Scientist: The target is a putative transcriptional regulator from Halobacteroidaceae, possibly one domain of it: MKEKIEDTVPLLKALADERRLQIINLLSCGKMCVCDLTDNLEISQPNMSHHLKVLKNAGLIKATKRGKWVDYELDNERIKELQKNLDFMVTKQPHQPDLEKSNC

The starting design is a 73-residue minibinder: SPAREALKILAAAVFLQVIFAGLEPEEYREGLKKAKTFLKILKENGGPEVLIKLFEINIKRLERLIKEQEANQ

Backbone model:
Amino acid sequence: MKEKIEDTVPLLKALADERRLQIINLLSCGKMCVCDLTDNLEISQPNMSHHLKVLKNAGLIKATKRGKWVDYELDNERIKELQKNLDFMVTKQPHQPDLEKSNC
Amino acid sequence: SPAREALKILAAAVFLQVIFAGLEPEEYREGLKKAKTFLKILKENGGPEVLIKLFEINIKRLERLIKEQEANQ
């Protein structure tokens, strides 16, 4: 319980950046190399490399070498895990109301 | 401002719940509802345009996926 919250907070901090959310959004459509990412976001490659490092260290993306290129993609299993951890934190432990969701 | 920083953290949390890459097809409609609700909050509170566009893109993707899912069932 407490460990799930502590695991989630650093990942939310890694995502609480407009550029990193844009990167995640782009990668949700498939693998992309650094060149594609920088072209889409119009930021420098050093700035992009920084954001990719933060996301990779958080475990949200994976890097794969393809010849001279490095492709990045979402870690979908990790994202599903985080989604469930967020639901757990909001909806309380195994509690599911039988009624429709209220404003509380 | 503290309110703006809190909005970014909340946006990250909501984004994780609505990004279609981590959703099962039966979760798409709930994700769409969450995304639309948060987009309204962003617009009403002067949220950053980057975040507004981000959620609009994902709303369109979810709407497309739901339409495709219903056509293939």
């Amino acid at each position: 319980m407490k460990e799930k919250i502590e695991d989630t907070v650093p990942l939310l901090k890694a995502l609480a950046d407009e550029r990193r959310l844009q990167i995640i959004n782009l990668l949700s459509c498939g693998k992309m190399c650094v060149c594609d990412l920088t072209d889409n976001l119009e930021i420098s490659q050093p700035n992009m490399s920084h954001h990719l490092k933060v996301l990779k260290n958080a475990g949200l993306i994976k890097a794969t070498k393809r010849g001279k290129w490095v492709d990045y993609e979402l870690d979908n299993e990790r994202i599903k895990e985080l989604q469930k951890n967020l639901d757990f934190m909001v909806t309380k432990q195994p509690h599911q109301p039988d009624l429709e969701k209220s404003n509380c | 401002s503290p309110a703006r920083e809190a909005l970014k953290i909340l946006a990250a949390a909501v984004f994780l719940q609505v990004i279609f890459a981590g959703l099962e097809p039966e979760e798409y409609r709930e994700g769409l509802k969450k995304a639309k609700t948060f987009l309204k909050i962003l617009k009403e509170n002067g949220g950053p345009e980057v975040l507004i566009k981000l959620f609009e893109i994902n709303i369109k993707r979810l709407e497309r996926l739901i339409k495709e899912q219903e056509a293939n069932q």

How does it sit on the target?

Colleague: It uses mainly its first and third helices. On helix 1, Ala12, Ala13 and Leu16 lie against a patch formed by target Leu12, Leu15 and Leu86, while Phe15 rests on target Leu21, Ile24 and Asn25. On helix 3, Val50, Leu51 and Leu54 follow the target helix from Glu18 to Asn25, and Asn58 and Arg61 add hydrogen bonds. Binder Glu24 and Lys34 form salt bridges with target Lys80 and Asp87, respectively. All structures and outcomes here are computed predictions, with nothing measured in a lab.

Scientist: We'll call the best design so far the template and compare each trial with it. What does A71K do, near the end of helix 3?

Colleague: Predicted affinity stays about level. Neither alanine nor lysine makes steady contact with the target, so the added charge has no evident partner there.

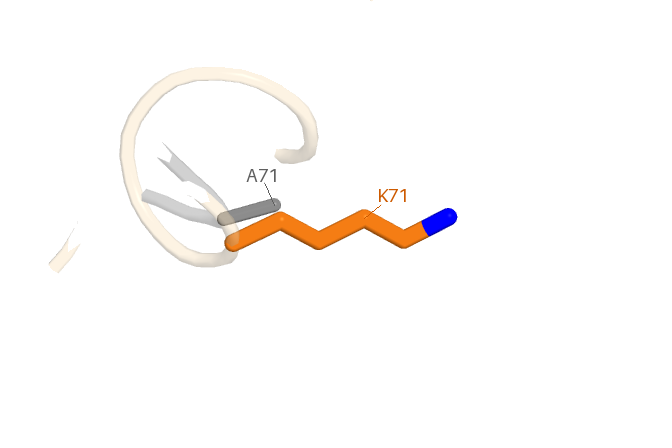
A71K, with the old side chain in gray and the new in orange; target residues, blue in close-ups, are too distant to appear. These views use one predicted model apiece and draw its polar contacts as dashes; the discussion ignores those that don't recur across predictions.

Scientist: What about F15R, in helix 1?

Colleague: That is a large predicted loss. Phenylalanine lies against target Leu21, Ile24 and Asn25, whereas the arginine variant cannot be placed reliably. A charged group is probably costly to bury on this largely nonpolar patch.

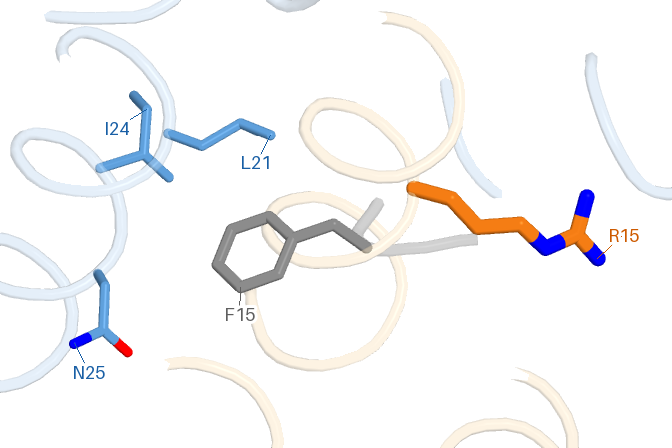
F15R overlaid on the template's pose, with target Leu21, Ile24 and Asn25.

Scientist: And an uncharged substitution there, F15Q?

Colleague: Computed binding goes down sharply, again with no dependable pose. Since glutamine is neutral, charge alone cannot explain both results. The likelier common cause is losing the hydrophobic ring that covers target Leu21 and Ile24.

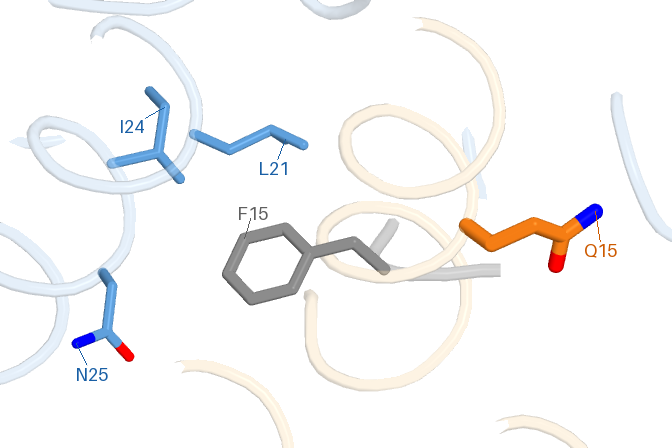
F15Q superimposed on the template's pose beside target Leu21, Ile24 and Asn25.

Scientist: How does L54N fare, in helix 3?

Colleague: It underperforms in silico by a wide margin. Leucine sits against target Leu21, Gln22 and Asn25, sharing a surface with binder Phe15. With the smaller, polar asparagine, the binder's placement becomes uncertain, which suggests that positions 15 and 54 together form a hydrophobic anchor.

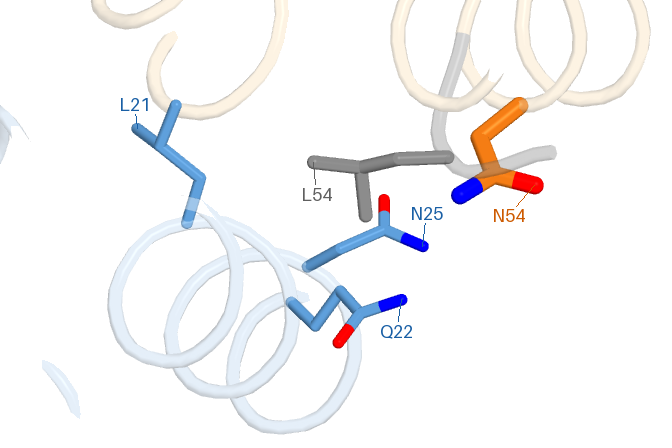
L54N with target Leu21, Gln22 and Asn25.

Scientist: What happens a helical turn earlier, with L51F?

Colleague: Predicted affinity rises, and this variant becomes the template. Leucine contacts only target Glu18, while phenylalanine also reaches Asp17 and Leu21. The broader ring plausibly extends the nonpolar cluster around target Leu21. On helix 1, binder Ile9 also gains contact with target Lys13, and binder Ala12 with target Ala16.

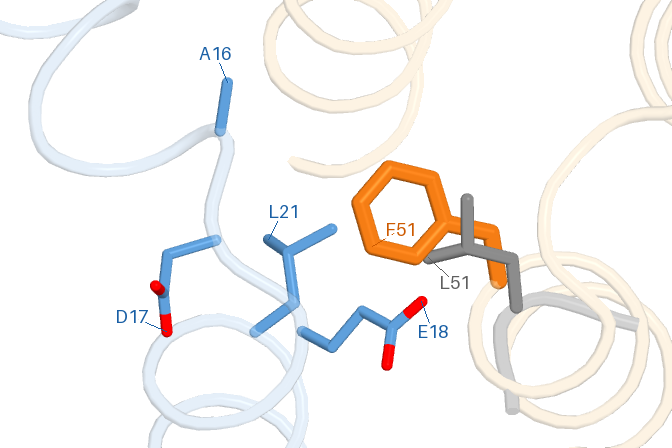
L51F among target Ala16, Asp17, Glu18 and Leu21.

Scientist: With Phe51 in the binder, what does V14Y do in helix 1?

Colleague: Computed binding is essentially unchanged, so valine stays. Neither side chain engages the target steadily, but the pose moves. Binder Phe20 gains packing against target Lys80 and Gln83, and binder Gln17 also meets Gln83. Meanwhile, the salt bridge to target Lys80 and hydrogen bonds to target Gln83 and Asn25 disappear, so the changes may offset each other.

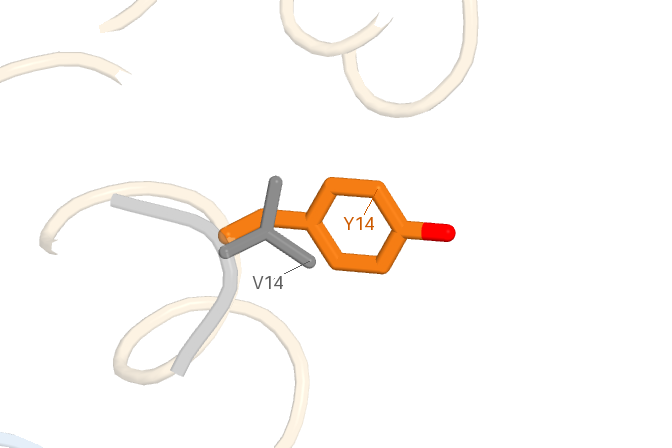
V14Y, with no target residue near enough to draw.

Scientist: And E27Y, in helix 2?

Colleague: It gives a predicted gain and joins the template. Position 27 has no consistent target contact as either glutamate or tyrosine. Elsewhere, binder Phe20 settles against target Lys80 and Gln83, while binder Arg61 loses its hydrogen bond to target Asn25. Those changes also accompany V14Y, so the contacts don't fully explain the gain.

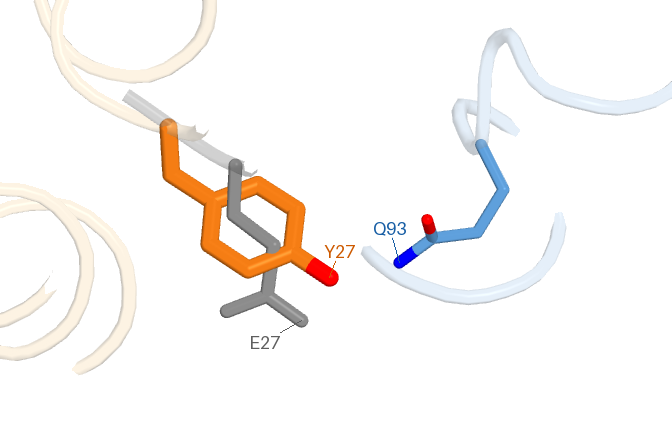
E27Y shown with target Gln93.

Scientist: What comes of I57M, in helix 3?

Colleague: There is no appreciable predicted change, and the template keeps isoleucine. Both residues only graze target Asn25, so methionine's flexibility seems to add little.

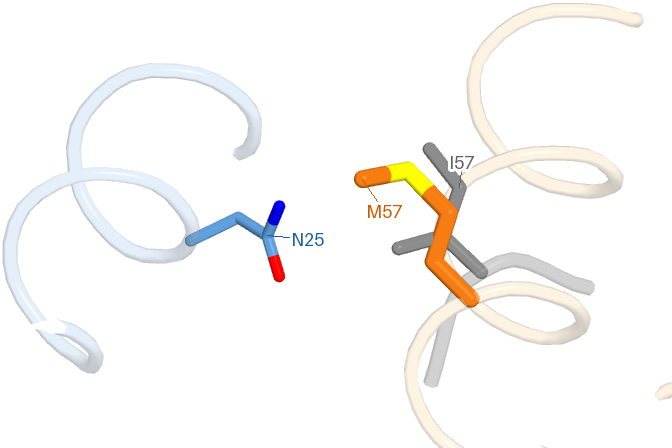
I57M beside target Asn25.

Scientist: How about G22V, toward the end of helix 1?

Colleague: It outperforms the template in silico and is carried forward with L51F and E27Y. Neither glycine nor valine holds a target contact. However, binder Ile19 now reaches target Ile24, and binder Arg61 gains a hydrogen bond to the backbone of target Ser28. Replacing a flexible glycine may steady this region and help seat those side chains.

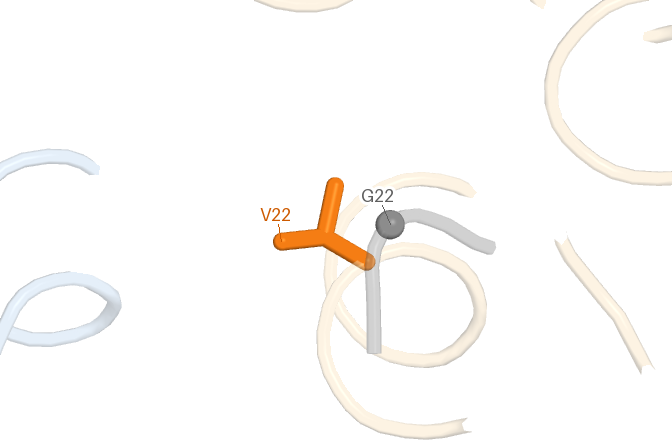
G22V, with no target residue within drawing distance.

Scientist: What does K8R do, early in helix 1?

Colleague: Predicted affinity holds about steady, so lysine remains. In this template it just brushes target Ala16. Arginine hydrogen-bonds to that residue's backbone and forms a salt bridge with target Glu18, which binder Pro48 now contacts too. These polar interactions may only repay the cost of displacing water.

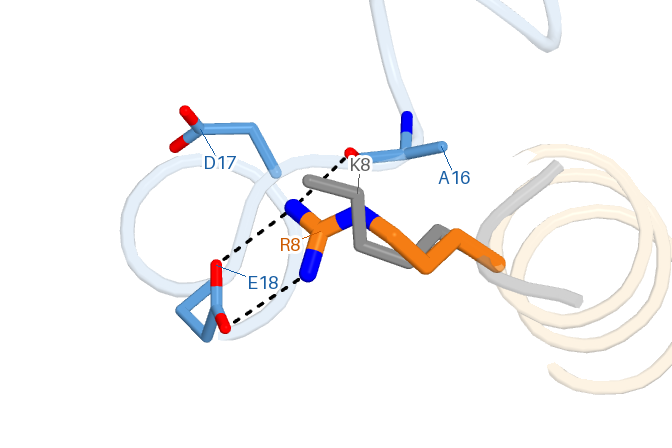
K8R with target Ala16, Asp17 and Glu18.

Scientist: And L10K, on the same helix?

Colleague: It roughly ties in silico and isn't kept. Leucine lightly touches target Val90, and lysine skims both Met89 and Val90. Binder Gln17 also gains packing with target Gln83 and a hydrogen bond to its backbone. Position 10 seems peripheral enough to tolerate a charge.

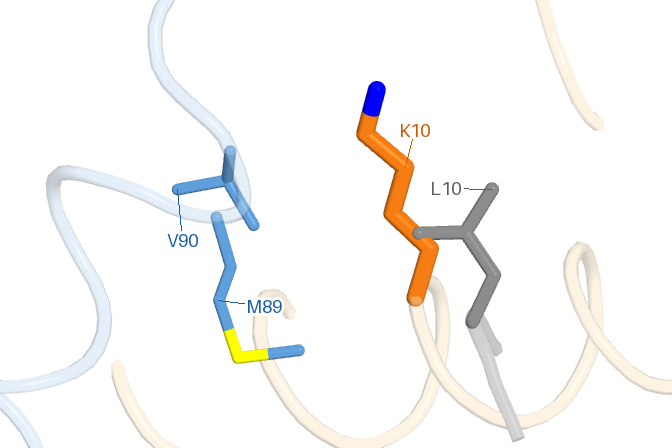
L10K beside target Met89 and Val90.

Scientist: How does K33N compare, in helix 2?

Colleague: Computed binding hardly moves, and the template stands. Lysine's glancing contact with target Glu100 disappears with asparagine, suggesting that these opposite charges contribute little.

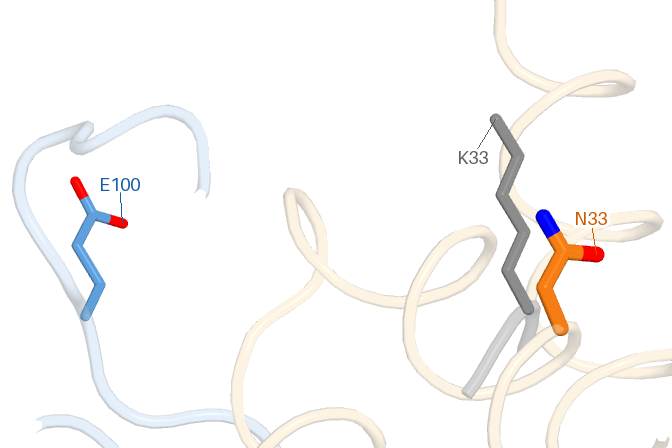
K33N shown with target Glu100.

Scientist: What does F15R do on the current template?

Colleague: Predicted affinity falls steeply. The ring's packing against target Leu21, Ile24 and Asn25 again gives way to an uncertain pose. The substitutions adopted since the start apparently cannot make up for it.

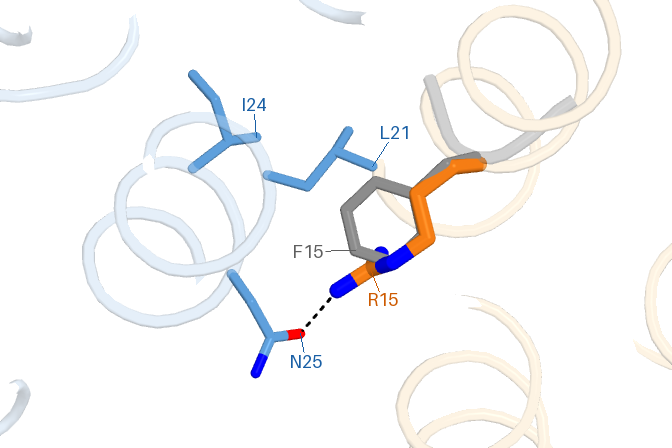
F15R laid onto the template's pose, with target Leu21, Ile24 and Asn25.

Scientist: And I57M on this template?

Colleague: It performs about the same in silico, so isoleucine stays. The binder shifts and its Pro48 picks up target Glu18, but either residue at position 57 remains at the fringe of target Asn25.

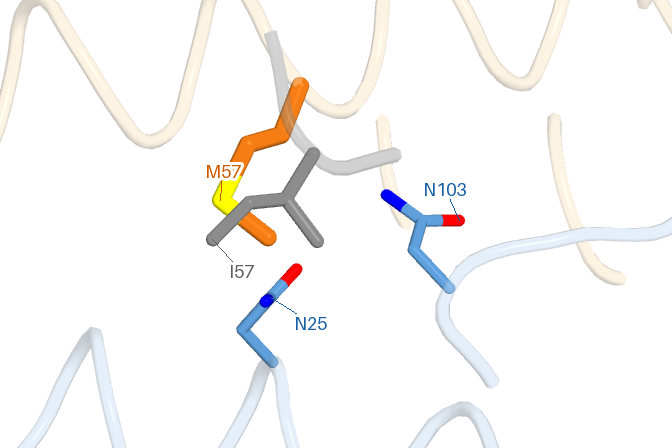
I57M with target Asn25 and Asn103.

Scientist: What about K33H, back in helix 2?

Colleague: Predicted affinity is much the same, and lysine is retained. Histidine gives up the faint contact with target Glu100, and binder Leu16 loses its packing against target Leu86. As with asparagine, little seems to depend on having lysine here.

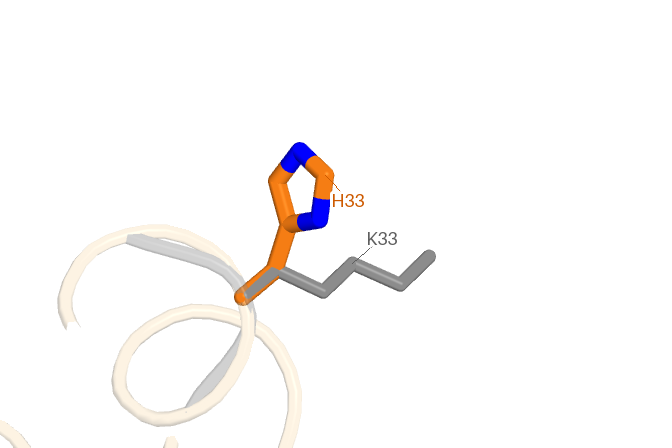
K33H, with the old binder laid onto the new pose and no target residue close enough to show.

Scientist: How does I19W fare, in helix 1?

Colleague: Computed binding goes down, so it isn't adopted. Isoleucine rests on target Ile24 and Ser28. Tryptophan keeps Ile24, reaches target Leu60, Leu74 and Ile79, and hydrogen-bonds to target Asn76. Binder Lys8 and Leu23 gain contacts too. But binder Ile9 and Ala13 lose their packing against target Lys13 and Leu12, respectively, and binder Gln17 loses a hydrogen bond to target Asp87. The bulky ring may gain its local contacts at the expense of the fit along the helix.

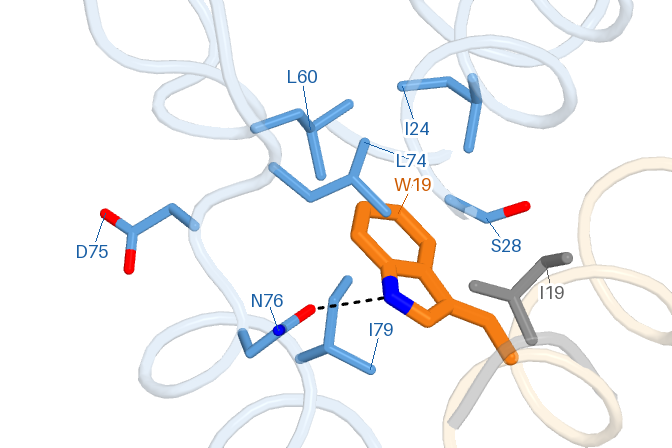
I19W among target Ile24, Ser28, Leu60, Leu74, Asn76 and Ile79.

Scientist: Which design ranks best overall?

Colleague: L51F/E27Y/G22V, a large predicted gain over the start, with a confidently modelled interface. Its sequence is: SPAREALKILAAAVFLQVIFAVLEPEYYREGLKKAKTFLKILKENGGPEVFIKLFEINIKRLERLIKEQEANQ

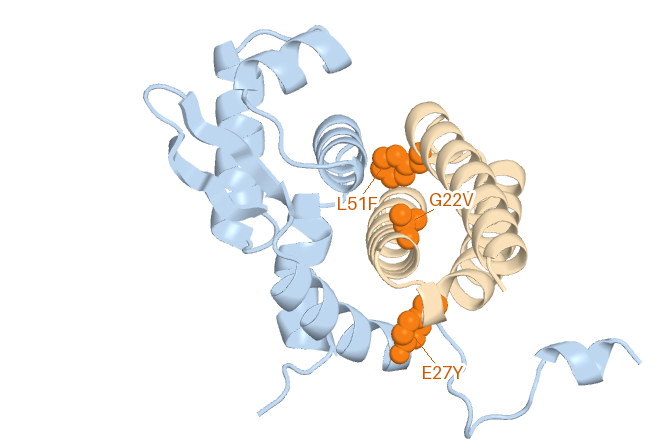
The whole final complex, with the target pale blue, the binder pale orange and the side chains changed by L51F/E27Y/G22V as orange spheres.

Scientist: So what does this target want from a binder?

Colleague: The predictions favor hydrophobic cover around target Leu21 and Ile24, supplied by binder Phe15 and Leu54, with phenylalanine preferred to leucine at 51 and isoleucine to tryptophan at 19. They also favor binder Val22 and Tyr27, which presumably act indirectly.

Binder Ile9, Ala12, Ala13 and Leu16 provide nonpolar contact with the target's neighboring leucine-rich surface, and binder Phe20 lies against target Lys80 and Gln83. Polar partners complete the modelled interface: binder Gln17 and Lys34 with target Asp87, binder Asn58 with target Asn25, and binder Arg61 with target Ser28. No trial varies those binder positions, so their preferences are less certain.

The predictions argue against polar or charged replacements at 15, a small polar residue at 54, and tryptophan's bulk at 19. The substitutions at 8, 10, 14, 33, 57 and 71 make little difference, even where they add contacts, so each new contact is best weighed against the fit of the whole interface.